The target is large ribosomal subunit protein bL25 from Gammaproteobacteria.

Target sequence: MLTIYGISRTKCGKKASRRLRLQNKFPAIIHVSLISNISIELSQNDFINIEMKNSDFYKSEVILIVDKVKYIVKIQEIQRHAFKSKILHIDFLKVSV

Starting minibinder sequence: SHLTRREREEDEAELERIEREIERLYERLGISGDRQLRYFKQYKRLRKRYKTTAAALRALKAEIKAEQ

This is the structural model for those sequences.
């Protein structure tokens, strides 16, 4: 099972999103339940490296560690840039095994 | 928004209650992984159809029960 590391976010908006892009990061959400979610940020390079090594990555359950908290998740949706090799946003769903 | 603090807290408690009922249903029926993802996507569709989150959650719960 693959492991991805993320950082929780408390600020959202245009200014925060620009800072992420300058740091080569992207925003994501973990849906921890049907009605509750956590905003996080992920590294473009870390994510792309995992993608390149694991062709079935999108179908698999993944360990996502955020500030030392472990979540078992599946990818619900990925938003990609139309012209650049760049991820705009990911929605993850916390699942039970 | 004319809801009092108490009324908002009661609405949030109702949503959490329905959600816990769904989580317990997942456990009883062995619903995990891909099936949870499919129901999450269905919930998003129901949220567009129903006026309240509570109504959408109740509808999802009913669909899960009907499909067992």
């Amino acid at each position: 099972m693959l492991t991805i590391y993320g950082i929780s976010r408390t600020k959202c908006g245009k200014k925060a999103s620009r800072r992420l892009r300058l740091q080569n990061k992207f925003p994501a959400i973990i849906h921890v339940s049907l009605i509750s979610n956590i905003s996080i940020e992920l590294s473009q390079n870390d994510f792309i490296n995992i993608e390149m090594k694991n062709s079935d990555f999108y179908k698999s359950e993944v360990i996502l560690i955020v500030d030392k908290v472990k979540y078992i998740v599946k990818i619900q949706e990925i938003q990609r840039h139309a012209f650049k090799s760049k991820i705009l946003h990911i929605d993850f769903l916390k699942v039970s095994v | 928004s004319h809801l009092t603090r108490r009324e908002r807290e009661e609405d949030e408690a109702e949503l959490e209650r329905i959600e816990r009922e769904i989580e317990r249903l997942y456990e009883r029926l062995g619903i995990s992984g891909d099936r949870q993802l499919r129901y999450f996507k269905q919930y998003k569709r129901l949220r567009k159809r129903y006026k309240t989150t509570a109504a959408a959650l109740r509808a999802l719960k009913a669909e899960i029960k009907a499909e067992q």

All structures and binding outcomes here are computed predictions, not experimental measurements.

## Step 1: Gln36Tyr

Problem: Gln36, on the binder's second helix, rests against target Val95 and hydrogen-bonds to both the backbone and side chain of target Ser96. Does the Gln36Tyr variant show enhanced predicted affinity over the starting design?

Solution: No, it is greatly diminished, and no reliable bound position emerges. A rigid ring probably cannot reproduce glutamine's hydrogen bonds. The starting design remains the parent sequence, the best so far and the basis for the next edit.

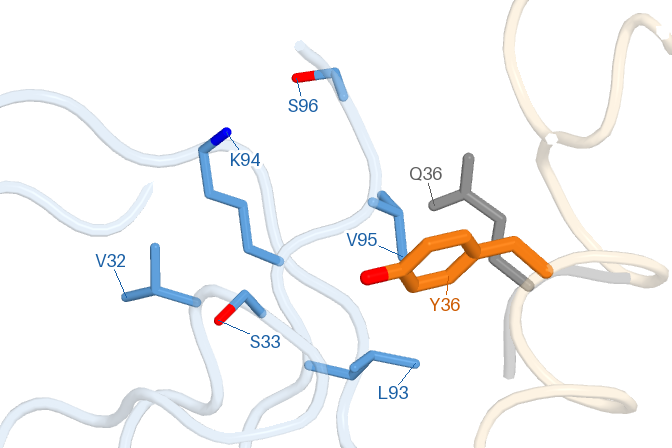
Gln36Tyr near target Val95 and Ser96, with the old side chain in gray, the new one in orange and target residues in blue. Only one of the repeated predictions is pictured each time, with dashes for its possible hydrogen bonds; only those that persist from model to model count as bonds in the text.

## Step 2: Leu15Trp

Problem: Leu15, on the binder's first helix, touches target Ile35. Should Leu15Trp take priority when choosing which binders to make?

Solution: There is no particular reason, as predicted binding is about unchanged. Tryptophan also meets target Ile35, while binder Tyr26 and Tyr43 gain contacts with target Ser96 and Ile35, respectively. The added bulk and contacts seem to offer no net benefit, and the edit is not kept.

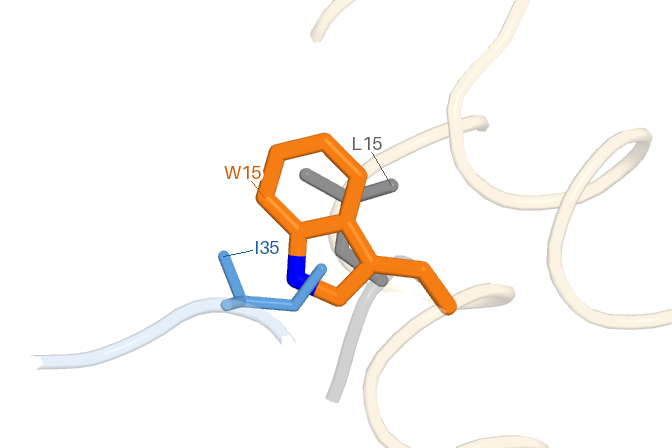
Leu15Trp beside target Ile35.

## Step 3: Asp34Ser

Problem: Asp34, on the binder's second helix, forms a salt bridge with target Lys74. Could you say whether Asp34Ser is favourable for predicted binding?

Solution: No, it is highly unfavourable, and the binder's placement becomes uncertain. Serine is polar but uncharged, so losing the charge pair is the likely cause. The parent sequence keeps Asp34.

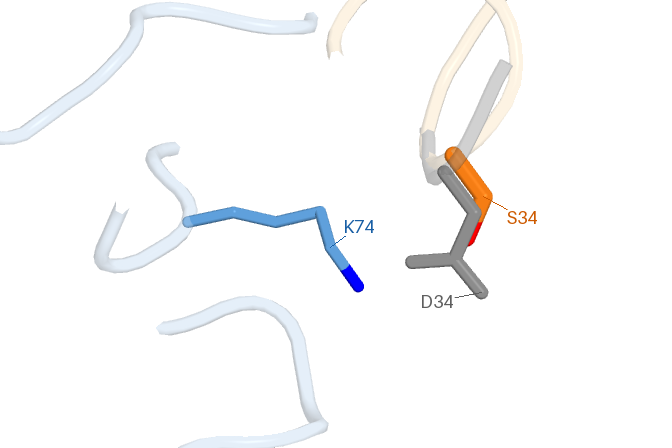
Asp34Ser beside target Lys74.

## Step 4: Gln36His

Problem: Binder Gln36 touches target Val95 and hydrogen-bonds to target Ser96. What would you expect Gln36His to do to the strength of binding, if anything?

Solution: It is predicted to weaken it greatly, leaving no dependable model of the complex. Histidine can form hydrogen bonds, but its ring presumably cannot place them where glutamine's flexible amide does. The edit is dropped.

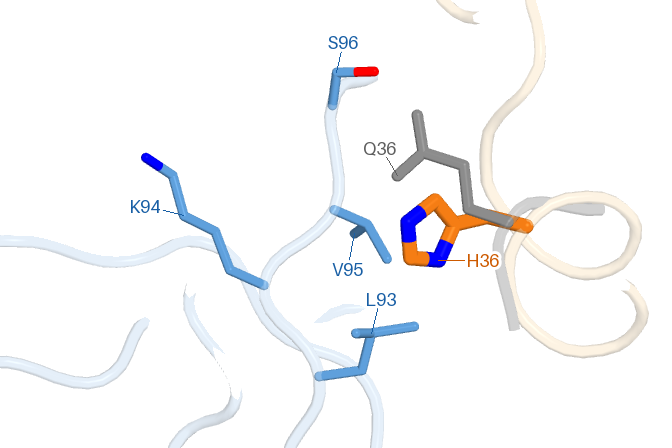
Gln36His, overlaid on the pose of the parent sequence, near target Lys94, Val95 and Ser96.

## Step 5: Lys41Arg

Problem: Lys41, on the binder's second helix, only grazes target Gln76. Can you tell whether Lys41Arg improves predicted affinity?

Solution: Yes, predicted affinity improves. Arginine forms a hydrogen bond to the backbone of target Gln76, probably because its guanidinium group reaches farther and offers more donors than lysine's amine. Lys41Arg joins the parent sequence.

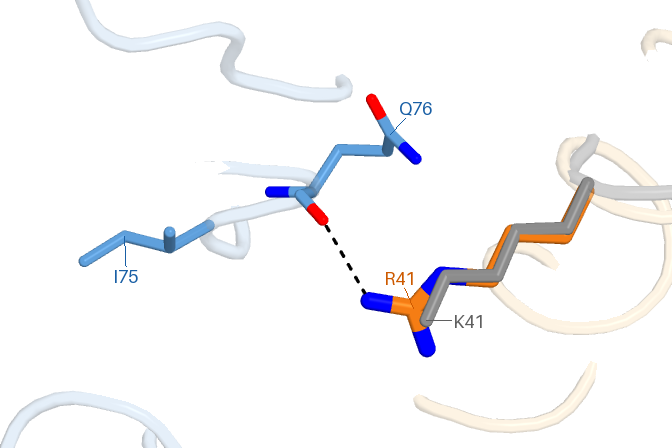
Lys41Arg near target Ile75 and Gln76.

## Step 6: Phe40His

Problem: Phe40, on the binder's second helix, nestles among target His31, Leu34, Gln76 and Leu93. Does Phe40His show enhanced predicted affinity over the parent sequence?

Solution: No, it is sharply diminished, and the binder cannot be placed with confidence. A smaller, more polar ring is probably a poor partner for the two target leucines. Phe40 stays.

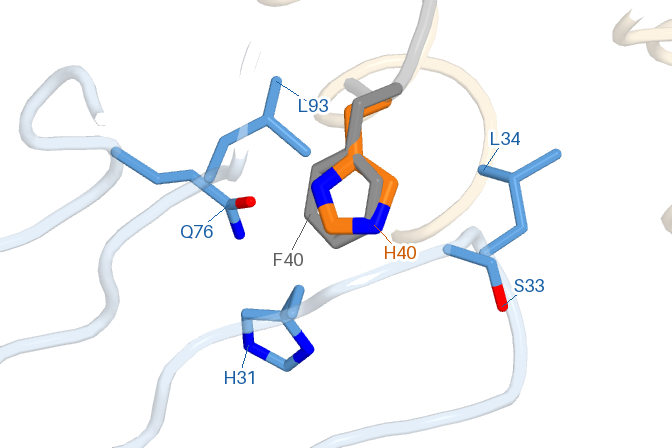
Phe40His among target His31, Leu34, Gln76 and Leu93.

## Step 7: Tyr43Phe

Problem: Tyr43, on the binder's second helix, lies against target Leu34. Should Tyr43Phe be prioritized?

Solution: Yes, predicted binding rises. Phenylalanine touches both Leu34 and Ile35 of the target, suggesting that the ring suits this nonpolar patch better without its hydroxyl. Elsewhere, binder Gln36 trades its hydrogen bond to the target Ser96 side chain for simple contact, and binder Glu19 sits less snugly against target Ser33. Tyr43Phe is carried forward.

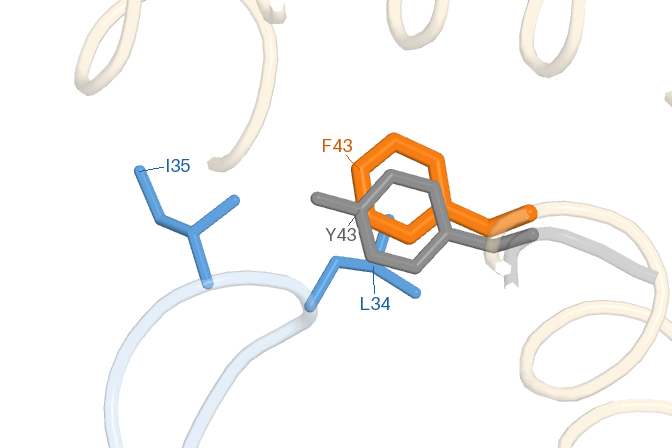
Tyr43Phe beside target Leu34 and Ile35.

## Step 8: Glu27Phe

Problem: Glu27, on the binder's first helix, makes only glancing contact with target Ser96 and Val97. Is Glu27Phe a favourable edit for predicted binding?

Solution: It is about neutral, neither favourable nor harmful. Phenylalanine merely brushes target Val97, so the position seems too peripheral for a hydrophobic ring to help. The parent sequence is unchanged.

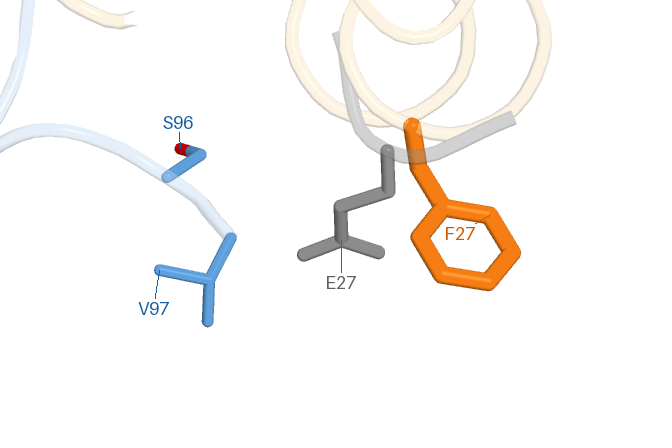
Glu27Phe near target Ser96 and Val97.

## Step 9: Arg41Val

Problem: Binder Arg41 hydrogen-bonds to the backbone of target Gln76. What, if anything, would you expect Arg41Val to do to binding?

Solution: It is expected to weaken it. Valine hardly reaches target Gln76 and has no side-chain donor, which supports the idea that arginine helps through its reach and hydrogen bond. Arg41 is retained.

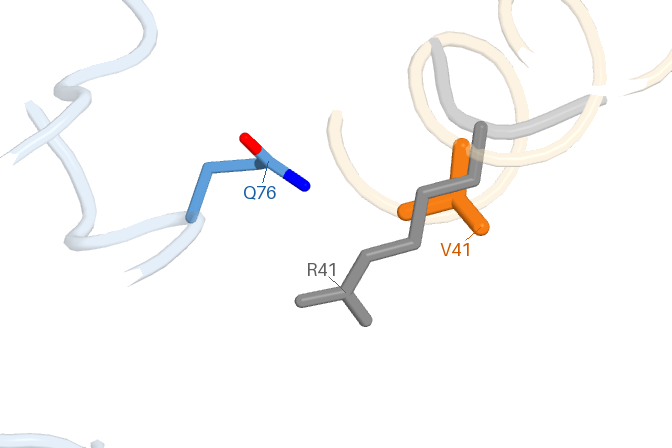
Arg41Val beside target Gln76.

## Step 10: Leu15Ala

Problem: Binder Leu15 leans on target Ile35. Could you tell whether Leu15Ala improves the modelled affinity?

Solution: Yes, modelled affinity improves. Alanine scarcely meets target Ile35, but binder Glu16 now contacts it. Binder Glu19 settles against target Ser33 while losing its hydrogen bonds to that residue and to the backbone of target Leu34 and Ile35. A small side chain may let the helix sit differently against this loop, though the contacts alone do not explain the gain. Leu15Ala enters the parent sequence.

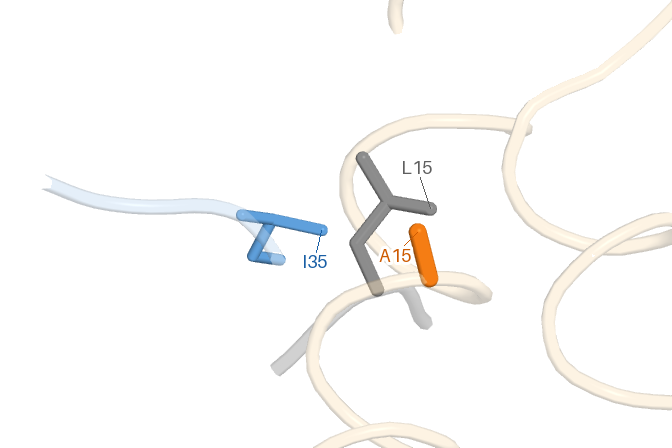
Leu15Ala beside target Ile35.

## Step 11: Leu60Met

Problem: Leu60, on the binder's third helix, touches target Leu34. Does the Leu60Met variant show enhanced computed affinity over the parent sequence?

Solution: No, it is greatly diminished. Methionine still touches target Leu34, and binder Glu19 regains a hydrogen bond to that residue's backbone, while binder Glu16 loses contact with target Ile35. These modest shifts do not readily explain so large a fall, although branched leucine may fit better than flexible methionine. Leu60 stays.

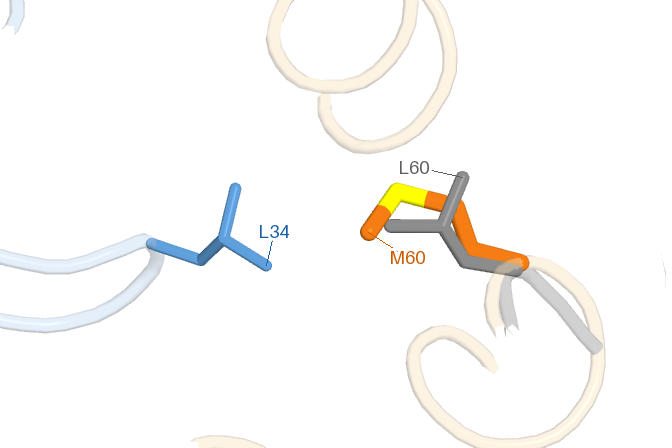
Leu60Met beside target Leu34.

## Step 12: Asp34Tyr

Problem: Binder Asp34 pairs with the positive charge of target Lys74. Does Asp34Tyr deserve priority among binders to make?

Solution: No, predicted binding falls steeply, and no trustworthy bound arrangement is found. Large tyrosine fares as small serine does, which points to the missing negative charge more than to size. The edit is set aside.

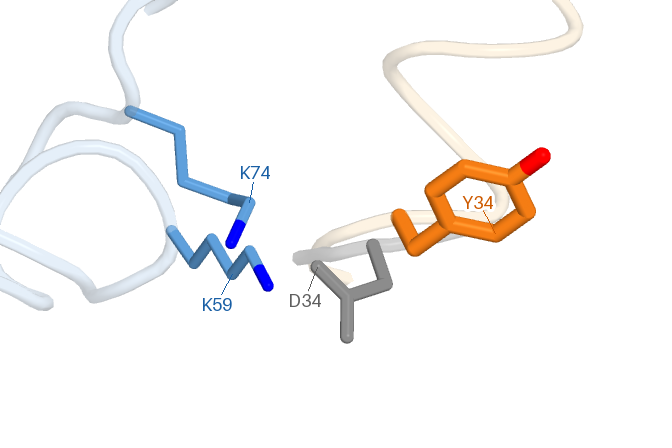
Asp34Tyr near target Lys59 and Lys74.

## Step 13: Phe40Tyr

Problem: Binder Phe40 contacts target His31, Leu34, Gln76 and Leu93. Would you call Phe40Tyr favourable for predicted binding?

Solution: No, it is strongly unfavourable. Tyrosine keeps those contacts and adds a hydrogen bond to target His31, but binder Leu60 loses touch with target Leu34. Accommodating the hydroxyl may disturb nearby packing and cost more than the new bond returns. The parent sequence keeps Phe40.

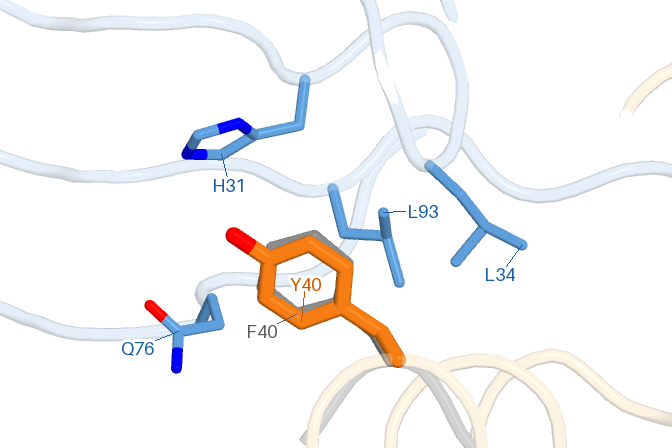
Phe40Tyr among target His31, Leu34, Gln76 and Leu93.

## Step 14: Glu19Met

Problem: Glu19, on the binder's first helix, lies along target Ser33, Leu34 and Ile35. What effect, if any, would you expect Glu19Met to have on binding strength?

Solution: The prediction is weaker binding. Of those target residues, methionine touches only Ser33. Binder Glu16 and Leu60 also lose their contacts with target Ile35 and Leu34, respectively, suggesting a looser fit around the whole loop. Glu19 is retained.

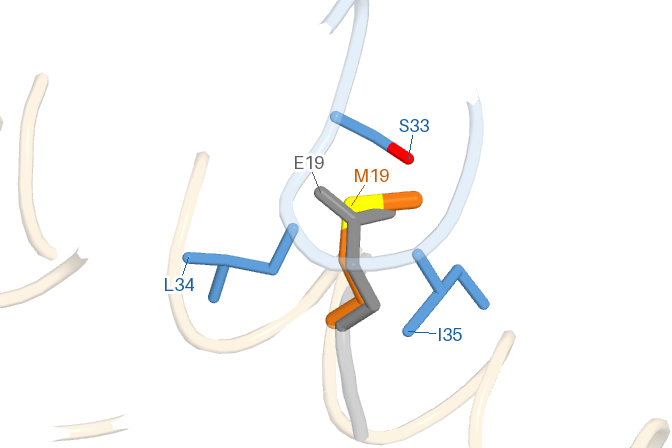
Glu19Met alongside target Ser33, Leu34 and Ile35.

## Step 15: Leu37Tyr

Problem: Leu37, on the binder's second helix, sits against the target's strand residues Gln76 and Leu93. Can you say whether Leu37Tyr improves predicted affinity?

Solution: No, predicted affinity drops sharply, and the binder's position is left in doubt. Tyrosine is probably too long and rigid for the space that leucine fills between helix and strands. The edit is not kept.

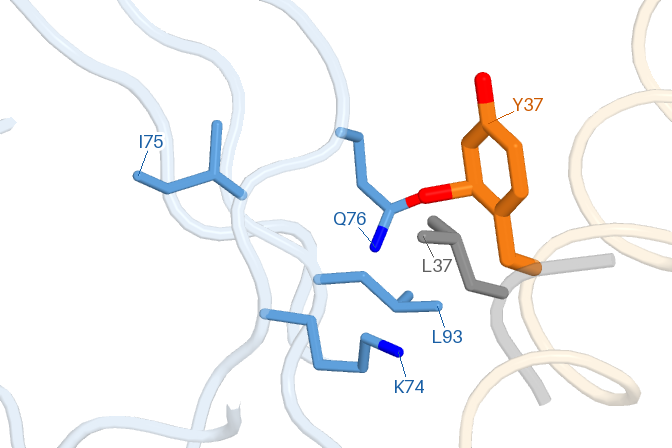
Leu37Tyr near target Lys74, Ile75, Gln76 and Leu93.

## Step 16: Phe40Arg

Problem: The ring of binder Phe40 lies between target His31, Leu34, Gln76 and Leu93. Is predicted affinity enhanced in the Phe40Arg variant?

Solution: No, it is much diminished, with no convincing complex modelled. Arginine probably brings a charge against the target's leucines while giving up the ring's close fit. The parent sequence stands.

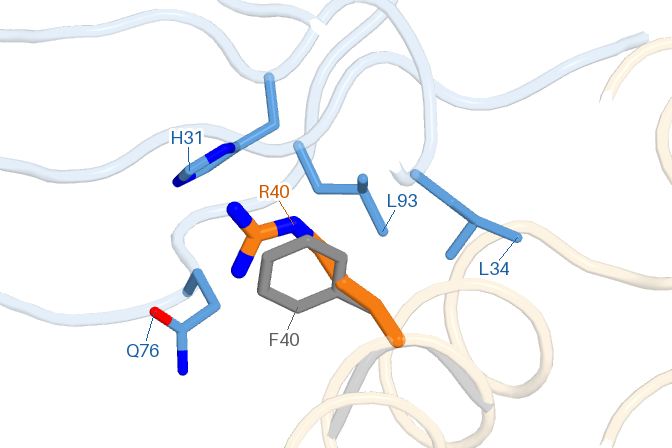
Phe40Arg, overlaid on the pose of the parent sequence, among target His31, Leu34, Gln76 and Leu93.

## Step 17: Gln36Lys

Problem: Binder Gln36 now touches target Val95 and Ser96 and hydrogen-bonds to the latter's backbone. Should Gln36Lys be prioritized?

Solution: No, predicted binding falls. Lysine keeps contact with target Val95 but loses both interactions with target Ser96. Its flexible chain seems easier to accommodate than the rings of tyrosine or histidine, yet it does not replace the amide. Gln36 stays.

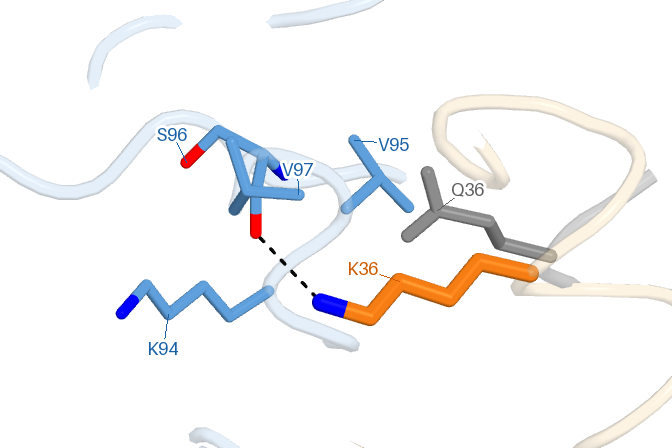
Gln36Lys near target Lys94, Val95, Ser96 and Val97.

## What this target wants from a binder

The best design in the series carries Leu15Ala, Lys41Arg and Tyr43Phe, and ranks far above the start in predicted binding.

Final sequence: SHLTRREREEDEAEAERIEREIERLYERLGISGDRQLRYFRQFKRLRKRYKTTAAALRALKAEIKAEQ

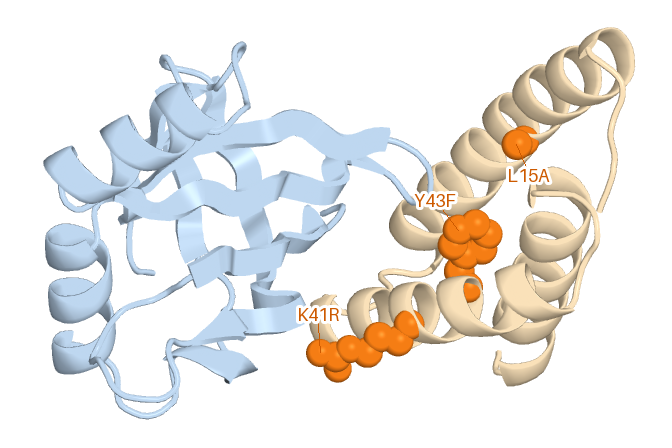
The whole final complex, with the target in pale blue, the binder in pale orange and the side chains from Leu15Ala, Lys41Arg and Tyr43Phe as orange spheres.

The predictions favor a close, nonpolar fit around target Leu34, Ile35 and Leu93. On the binder's second helix, this means leucine at 37 and phenylalanine at 40 and 43, with binder Ile22, Leu57 and Leu60 also gathering around target Leu34. Binder positions 22 and 57 are untested.

Around this core, they favor specific polar partners on the binder: negatively charged Asp34 for target Lys74, the amide of Gln36 for the backbone of target Ser96, and the long donor Arg41 for the backbone of target Gln76. On the binder's first helix, alanine is preferred to leucine at 15 and glutamate to methionine at 19, while tryptophan at 15 or phenylalanine at 27 makes little difference.

The binder edits they disfavor are rings or lysine at 36, tyrosine at 37, polar or charged groups at 40, loss of the charge at 34, short valine at 41 and methionine at 60. Fit appears to matter more than simply adding contacts, since a variant can gain a hydrogen bond and rank far lower, or lose hydrogen bonds and rank higher.